Target, an immunity protein 30 domain-containing protein from bacteria: MDGEDFKEVCAYYGAAMYFAQCLEHGIANAMIFLDLIPRTKGKWTDEEYENYYASNFDKTLGNLIKALKSVSTLPADLEEKLTESRNKRAYLAHHFFREAMDMLAAGKYEEVIESLESYRSFFEETDQSLDKFIMPVMIKSGFTEERMQQALKEYNELMKNGS

Starting minibinder: SLSLFDDDDEESQKLAAEIFDFFMKRLEKIVKKAKKTGAEAAAVAAVVAFLERYLRRFRQYRRQRQ

A model of the two together, with the target as the first chain:
Amino acid sequence: MDGEDFKEVCAYYGAAMYFAQCLEHGIANAMIFLDLIPRTKGKWTDEEYENYYASNFDKTLGNLIKALKSVSTLPADLEEKLTESRNKRAYLAHHFFREAMDMLAAGKYEEVIESLESYRSFFEETDQSLDKFIMPVMIKSGFTEERMQQALKEYNELMKNGS
Amino acid sequence: SLSLFDDDDEESQKLAAEIFDFFMKRLEKIVKKAKKTGAEAAAVAAVVAFLERYLRRFRQYRRQRQ
């Protein structure tokens, strides 16, 4: 067994799990625009925001998807991708290495890596579909490109001056 | 189309501006709190990363519409 090949497999596994986590964070953030802002009419307290945000980050991907569906009507293709992402994430977390063991022992690292890259790509595509769904809501809530660009400019100046 | 989400309705535009301002004041409060504990640089970097992530998503959204 080549140690460099196994390290590469672990890197692709980490990348797949990282993109799964990015998707989870995307759903949690979407809940702010689909639920918190409409319920409070944009006038939440710091405590309400912190409690809302923390509670969503404690949820499993399955519970996040359920929460998203409870406050919005998802396009069918997005809902299908989210359901499949939950299944893929569960497989990666609980079954992947155990069931890939025979292929890894046989030195079939390329096939395992292609599978992991397929998972990573699927999570990314699902996150992009979520963005397409949520971006109009964000814009309508005042998060326009111009305002976000100006805010970034201001905070970049703070970061430079904070040295 | 989606490029026209800013309605001419003055009440909707005012609410949108107020929502964004409230969010930005919350970020400012987080940074000020971090300043008192010596963590300002980390807090500012986190805000920058957050804003950069959403701007990348804006660019992707715009390309999909074109």

All structures and binding effects here were predicted by a model, and experiments might show otherwise.

## Variant 1: F5W

Between the starting design and the F5W variant, the better predicted binder was the variant. In binder helix 1, Phe5 had only grazed target Lys140. Trp5 lay against target Ile37 and Lys140 and made a backbone hydrogen bond to the latter, so the larger ring probably anchored this helix better. The edit was kept.

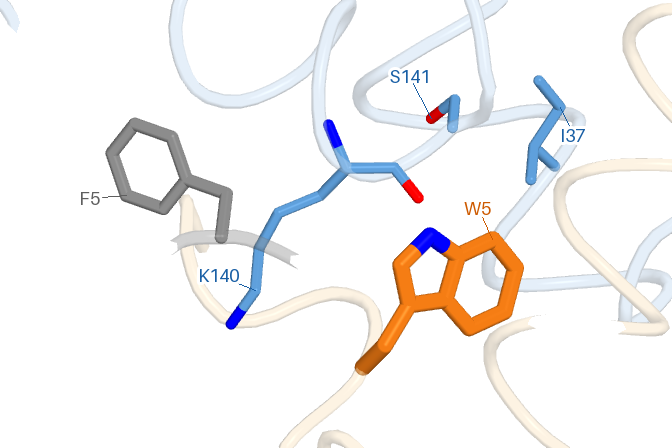
F5W near target Ile37, Lys140 and Ser141, with the old side chain gray, the new one orange and target residues blue. Only one of the repeated predictions is pictured each time, with dashes for its possible hydrogen bonds; only those that persist from model to model count as bonds in the text.

## Variant 2: F23Y

With F23Y, the binder was expected to bind just as before. In helix 2, Tyr23 kept the contacts of Phe23 with target Trp44, Tyr49 and Phe143. It gained a hydrogen bond to Tyr49 but lost Ile32, perhaps an even trade. Phe23 stayed.

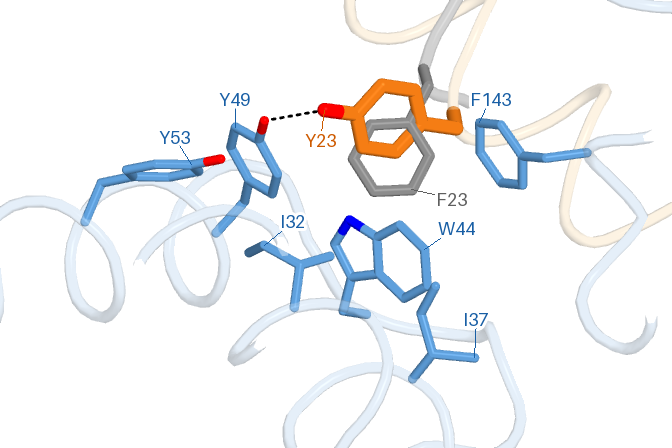
F23Y among target Ile32, Trp44, Tyr49 and Phe143.

## Variant 3: A16I/M24W/A45W

With A16I/M24W/A45W introduced, predicted affinity fell sharply. In helix 2, Ala16 had rested against target Ser141 and Met24 had skimmed Ala151 and Tyr155; in helix 3, Ala45 had just reached target Met159. The variant could not be placed reliably on the target. Added bulk may have obstructed the fit, but no single edit could be blamed, and all were dropped.

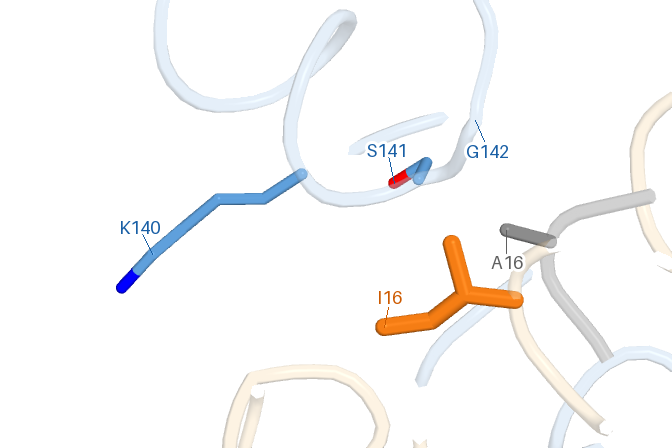
A16I beside target Lys140, Ser141 and Gly142.

## Variant 4: F22W

The predicted effect of F22W was stronger binding. In helix 2, Trp22 preserved the contacts of Phe22 with target Trp44 and Tyr49 and also reached Asp46, forming a hydrogen bond. An indole offers both a broad face and an NH donor, which plausibly suited this aromatic patch with its acidic edge. The edit was carried forward.

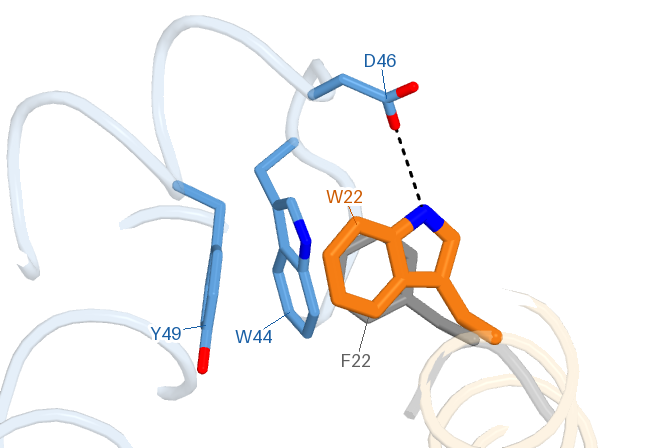
F22W with target Trp44, Asp46 and Tyr49.

## Variant 5: D6E/L15I/I19V

The binder bearing D6E/L15I/I19V performed like the best design so far in the predictions. Position 6 in helix 1 had no lasting target contact either way. In helix 2, Ile15 settled against target Lys41, which Leu15 had only brushed, while the shorter Val19 held target Ile37 and Trp44 but lost Gly42. These conservative edits were not kept.

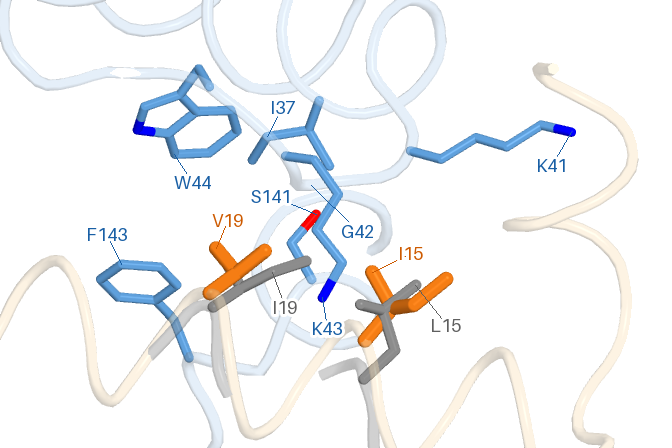
I19V and L15I near target Ile37, Lys41, Gly42 and Trp44.

## Variant 6: Y54H

All told, the Y54H variant was predicted to bind more weakly. In helix 3, Tyr54 had lain against target Met138 and Met148, whereas the smaller, more polar His54 reached only Met148. It seemed to give up hydrophobic contact with nothing in return, and Tyr54 stayed.

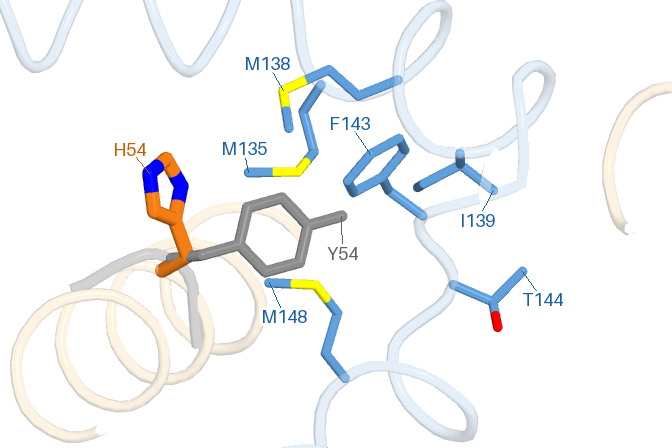
Y54H beside target Met138 and Met148.

## Variant 7: W5Y

Of the W5Y variant and the best design so far, neither was the better predicted binder. Trp5 had by now settled against target Ile37 and Pro38, while Tyr5 only grazed Lys140. The contacts did not explain why this loss cost nothing. Trp5 remained.

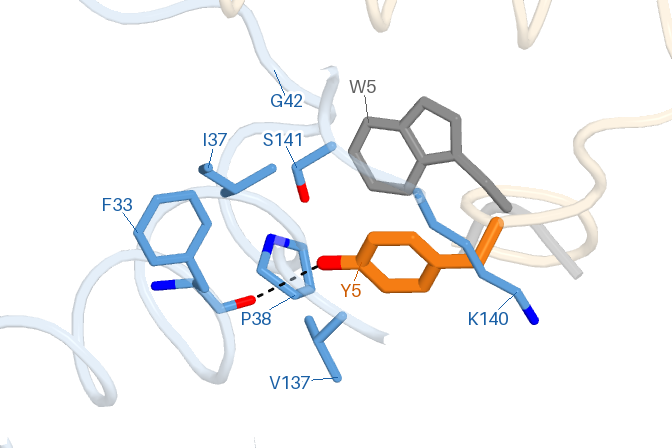
W5Y near target Ile37, Pro38 and Lys140.

## Variant 8: L4F

With L4F, the modelled binder held the target about as avidly as before. In helix 1, Leu4 had met only target Lys41, and Phe4 spread onto Ile37 and Pro38 too. The wider contact brought no clear gain, so the edit was set aside.

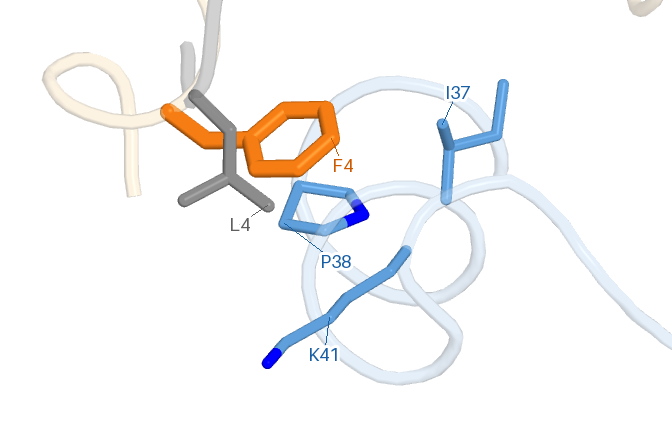
L4F with target Ile37, Pro38 and Lys41.

## Variant 9: Y54K

With Y54K introduced, computed affinity held steady. Binder Lys54 gave up target Met138 and Met148 but formed a salt bridge with Asp131. That pairing, which His54 had lacked, may have repaid the lost hydrophobic contact. Tyr54 was retained.

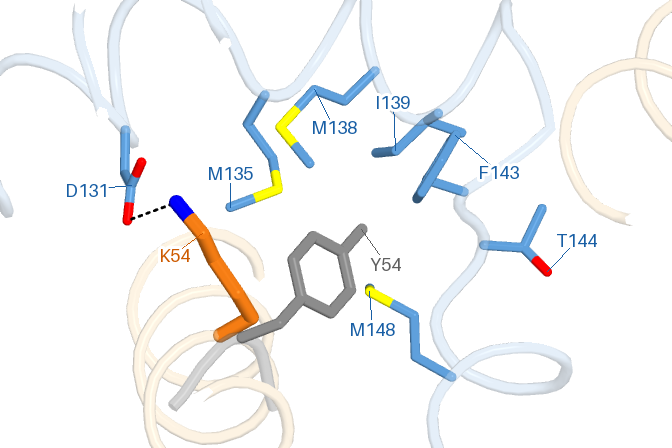
Y54K near target Asp131, Met138 and Met148.

## Variant 10: A16R/A17E/V48I

The expected effect of A16R/A17E/V48I was weaker binding. In helix 2, Arg16 extended across target Lys140, Ser141 and Gly142, hydrogen bonding to the Lys140 backbone, while Glu17, like Ala17, hardly met target Arg147. In helix 3, Ile48 added target Asn156 to Leu152, Tyr155 and Met159. However, binder Phe20, Trp22 and Phe23 each lost a partner, hinting that helix 2 had shifted. The cause was not isolated, and the edits were discarded.

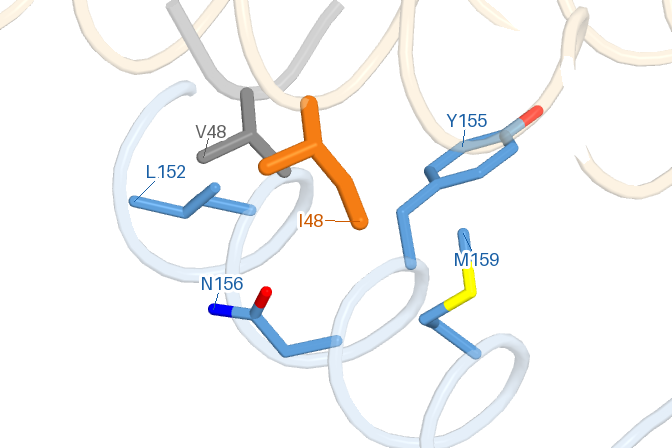
V48I among target Leu152, Tyr155, Asn156 and Met159.

## Variant 11: Q64N

The binder bearing Q64N was computed to match the best design so far. Near the end of helix 3, both amides only skimmed target Lys132, so shortening the side chain probably mattered little. Gln64 stayed.

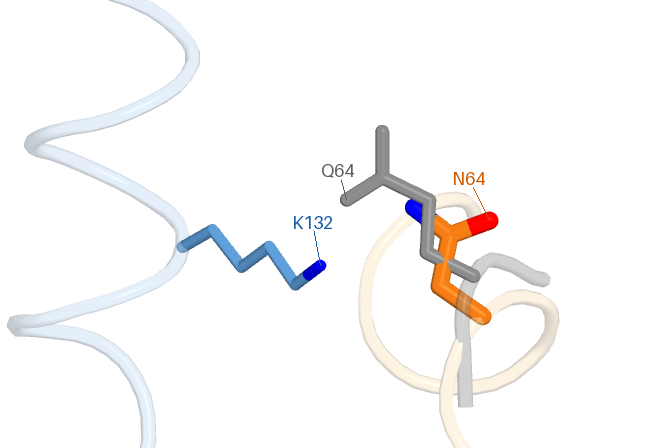
Q64N beside target Lys132.

## Variant 12: A16V

Overall, the A16V variant was predicted to bind far more weakly. Binder Val16 touched target Gly142 as well as Ser141, so lost contact at this position was not the explanation. A beta-branched side chain, less suited to helices than alanine, may have crowded this close approach. That would also fit the Ile16 variant and the milder loss in the variant with flexible Arg16. Ala16 stayed.

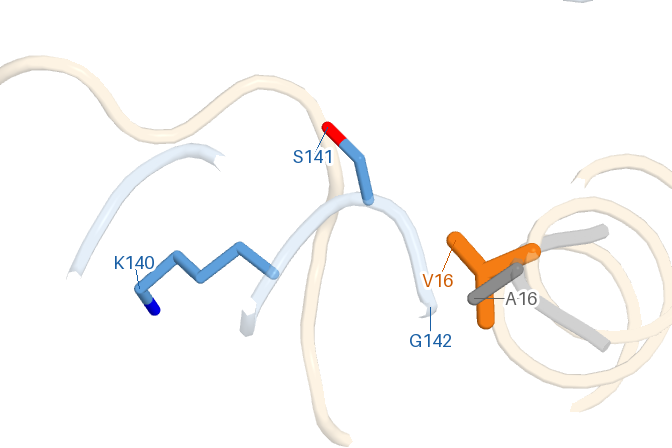
A16V against target Ser141 and Gly142.

## Variant 13: W5Y/Y54K/Q60E

Between the W5Y/Y54K/Q60E variant and the best design so far, the predictions favored neither. Binder Tyr5 traded target Ile37 and Pro38 for Lys140, and binder Lys54 again exchanged the methionines for a salt bridge with target Asp131. In helix 3, Glu60 lost the faint contact of Gln60 with target Gln128. The result echoed the neutral single edits at 5 and 54, and nothing was kept.

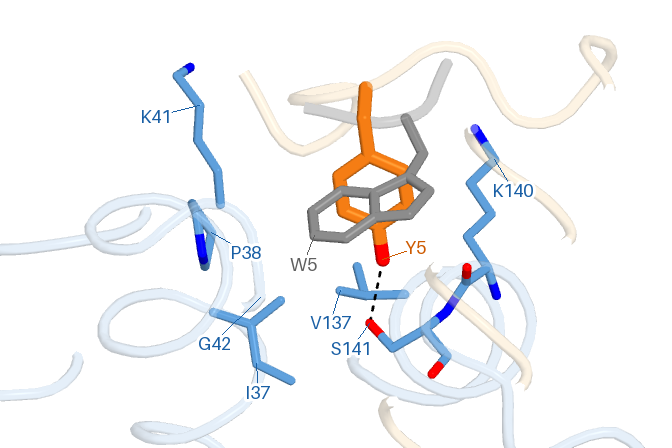
W5Y near target Ile37, Pro38 and Lys140.

## Variant 14: E28F

With E28F, the binder was expected to bind less avidly. In helix 2, Glu28 had hardly reached target Tyr155, and Phe28 made a backbone hydrogen bond to it without settling its ring there. Binder Trp22 meanwhile lost target Asp46 and Tyr49, which may have accounted for the decline. The edit was dropped.

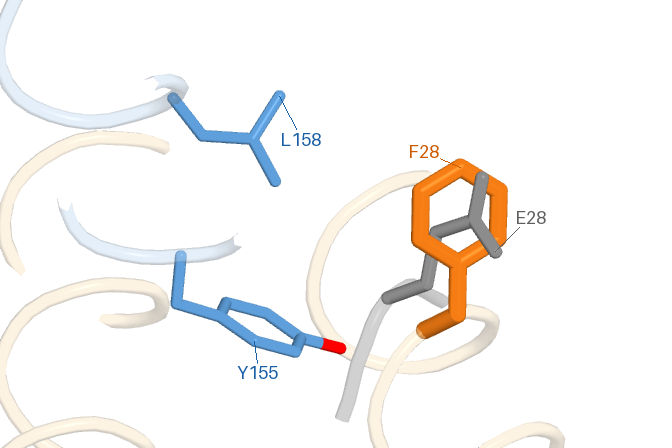
E28F near target Tyr155 and Leu158.

## Variant 15: L55R

With L55R introduced, modelled affinity fell. In helix 3, Leu55 had nestled among target Glu145, Met148, Gln149 and Leu152. Arg55 kept only Leu152 and formed no salt bridge with Glu145, suggesting that the site needed a compact nonpolar group. Leu55 stayed.

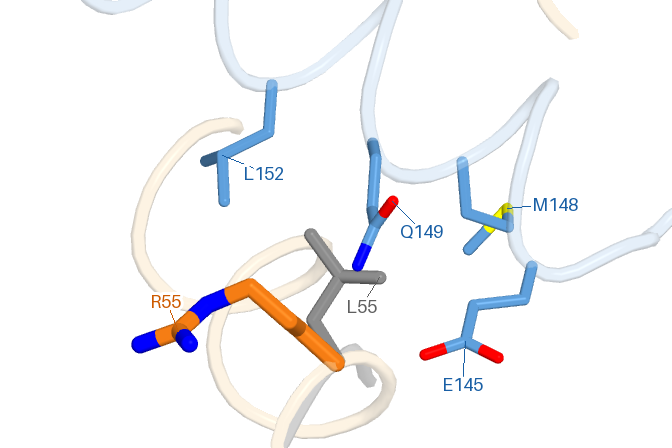
L55R among target Glu145, Met148, Gln149 and Leu152.

## Variant 16: L55E

The predicted effect of L55E was weaker binding. Binder Glu55 kept target Leu152 and hydrogen bonded to Gln149, but lost Met148 and brought a negative charge close to Glu145. Since both charges had fared worse, lost hydrophobic contact was the likelier shared cause. Leu55 again remained.

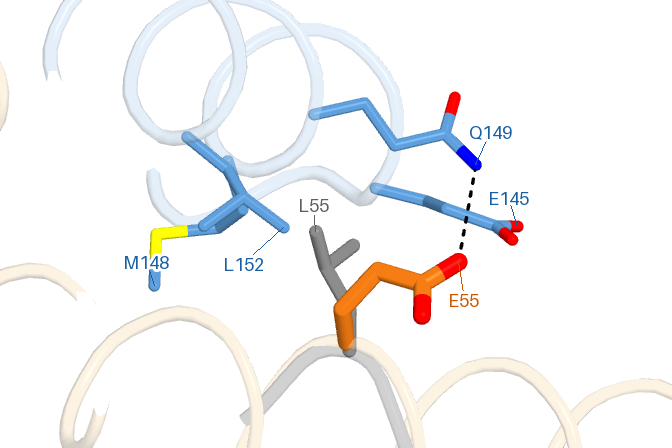
L55E with target Glu145, Met148, Gln149 and Leu152.

## Variant 17: L4F/W5Y/V44I

The binder bearing L4F/W5Y/V44I outperformed the best design so far in the predictions. Binder Phe4 covered target Ile37, Pro38 and Lys41. Binder Tyr5 now lay against target Pro38, Val137, Lys140 and Ser141, hydrogen bonding to Ser141 and the Phe33 backbone. In helix 3, Ile44 met target Leu158 and Met159, as Val44 had. The two rings may have cooperated, but each had been neutral alone and V44I was never isolated, so credit went to the set. All three were carried forward.

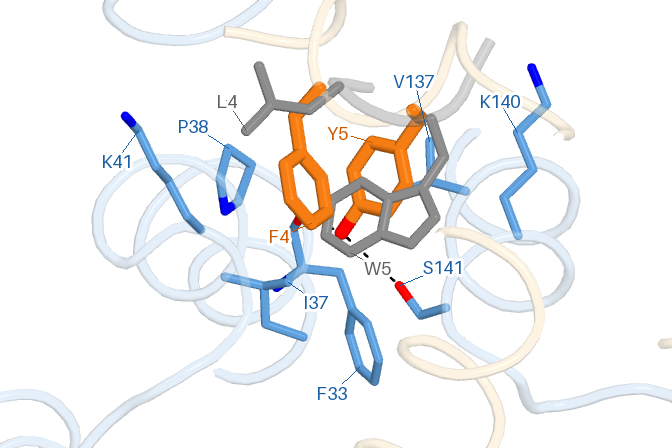
W5Y and L4F near target Phe33, Ile37, Pro38, Lys41 and Ser141.

## Variant 18: A17D

On balance, the A17D variant bound more weakly in the model. Binder Asp17 formed a salt bridge with target Arg147, which Ala17 had only brushed, but binder Tyr5, Leu15 and Tyr54 each lost a partner. Aspartate is a poor helix former, and an exposed salt bridge may not have offset that. Ala17 stayed.

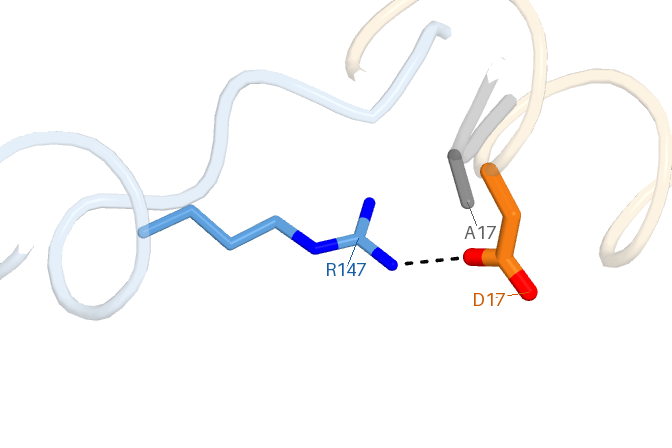
A17D beside target Arg147.

## Variant 19: L2F/Y5D/I19L

Of the L2F/Y5D/I19L variant and the best design so far, the latter was by far the better predicted binder. In helix 1, Phe2 lost the light contacts of Leu2 with target Leu34 and Val137, and Asp5 retained none of the interactions of Tyr5. Binder Leu19 exchanged target Gly42 for Ser141, and binder Phe4 slipped off target Pro38 and Lys41. Losing the ring at 5 was a plausible but unisolated cause. The edits were discarded.

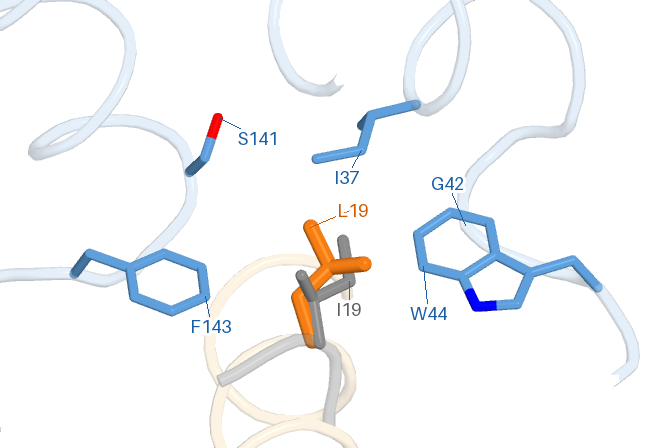
I19L among target Ile37, Gly42, Trp44 and Ser141.

## The final design and the target's preferences

Variant 17 was the best overall. It differed from the start by L4F/F5Y/F22W/V44I and was predicted to bind far better, with a confidently modelled interface.

Final sequence: SLSFYDDDDEESQKLAAEIFDWFMKRLEKIVKKAKKTGAEAAAIAAVVAFLERYLRRFRQYRRQRQ

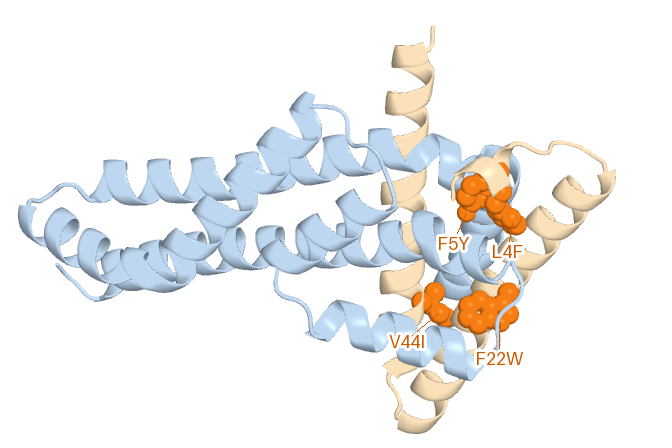
The final complex, with the target pale blue, the binder pale orange and side chains that differ from the start as orange spheres.

In binder helix 1, the predictions favored tryptophan or tyrosine at 5, near target Pro38 and Lys140, with the best design pairing Tyr5 with Phe4. In helix 2, they favored alanine at 16 and 17, and tryptophan at 22 against target Trp44 and Tyr49. Binder Ile19, Phe20 and Phe23 completed the hydrophobic face toward target Ile37, Trp44 and Phe143, with tyrosine tolerated at 23.

In helix 3, nonpolar residues at 44, 47, 48, 51 and 55 covered the target helix from Met148 to Met159, and leucine was favored at 55. Position 54 accepted tyrosine against the target methionines or lysine paired with target Asp131. Binder Phe58 and Tyr61 covered target Met135 and Ile139, while binder arginines at 26, 53, 57 and 62 met target Glu50, Asp127, Asp131 and Glu145; none of these was varied.

The predictions disfavored larger residues at binder position 16, especially beta-branched ones, along with aspartate at 17, phenylalanine at 28, histidine at 54, either charge at 55 and, less certainly, losing the ring at 5. They favored additions that left the hydrophobic fit intact, and a new hydrogen bond or salt bridge alone did not ensure stronger predicted binding.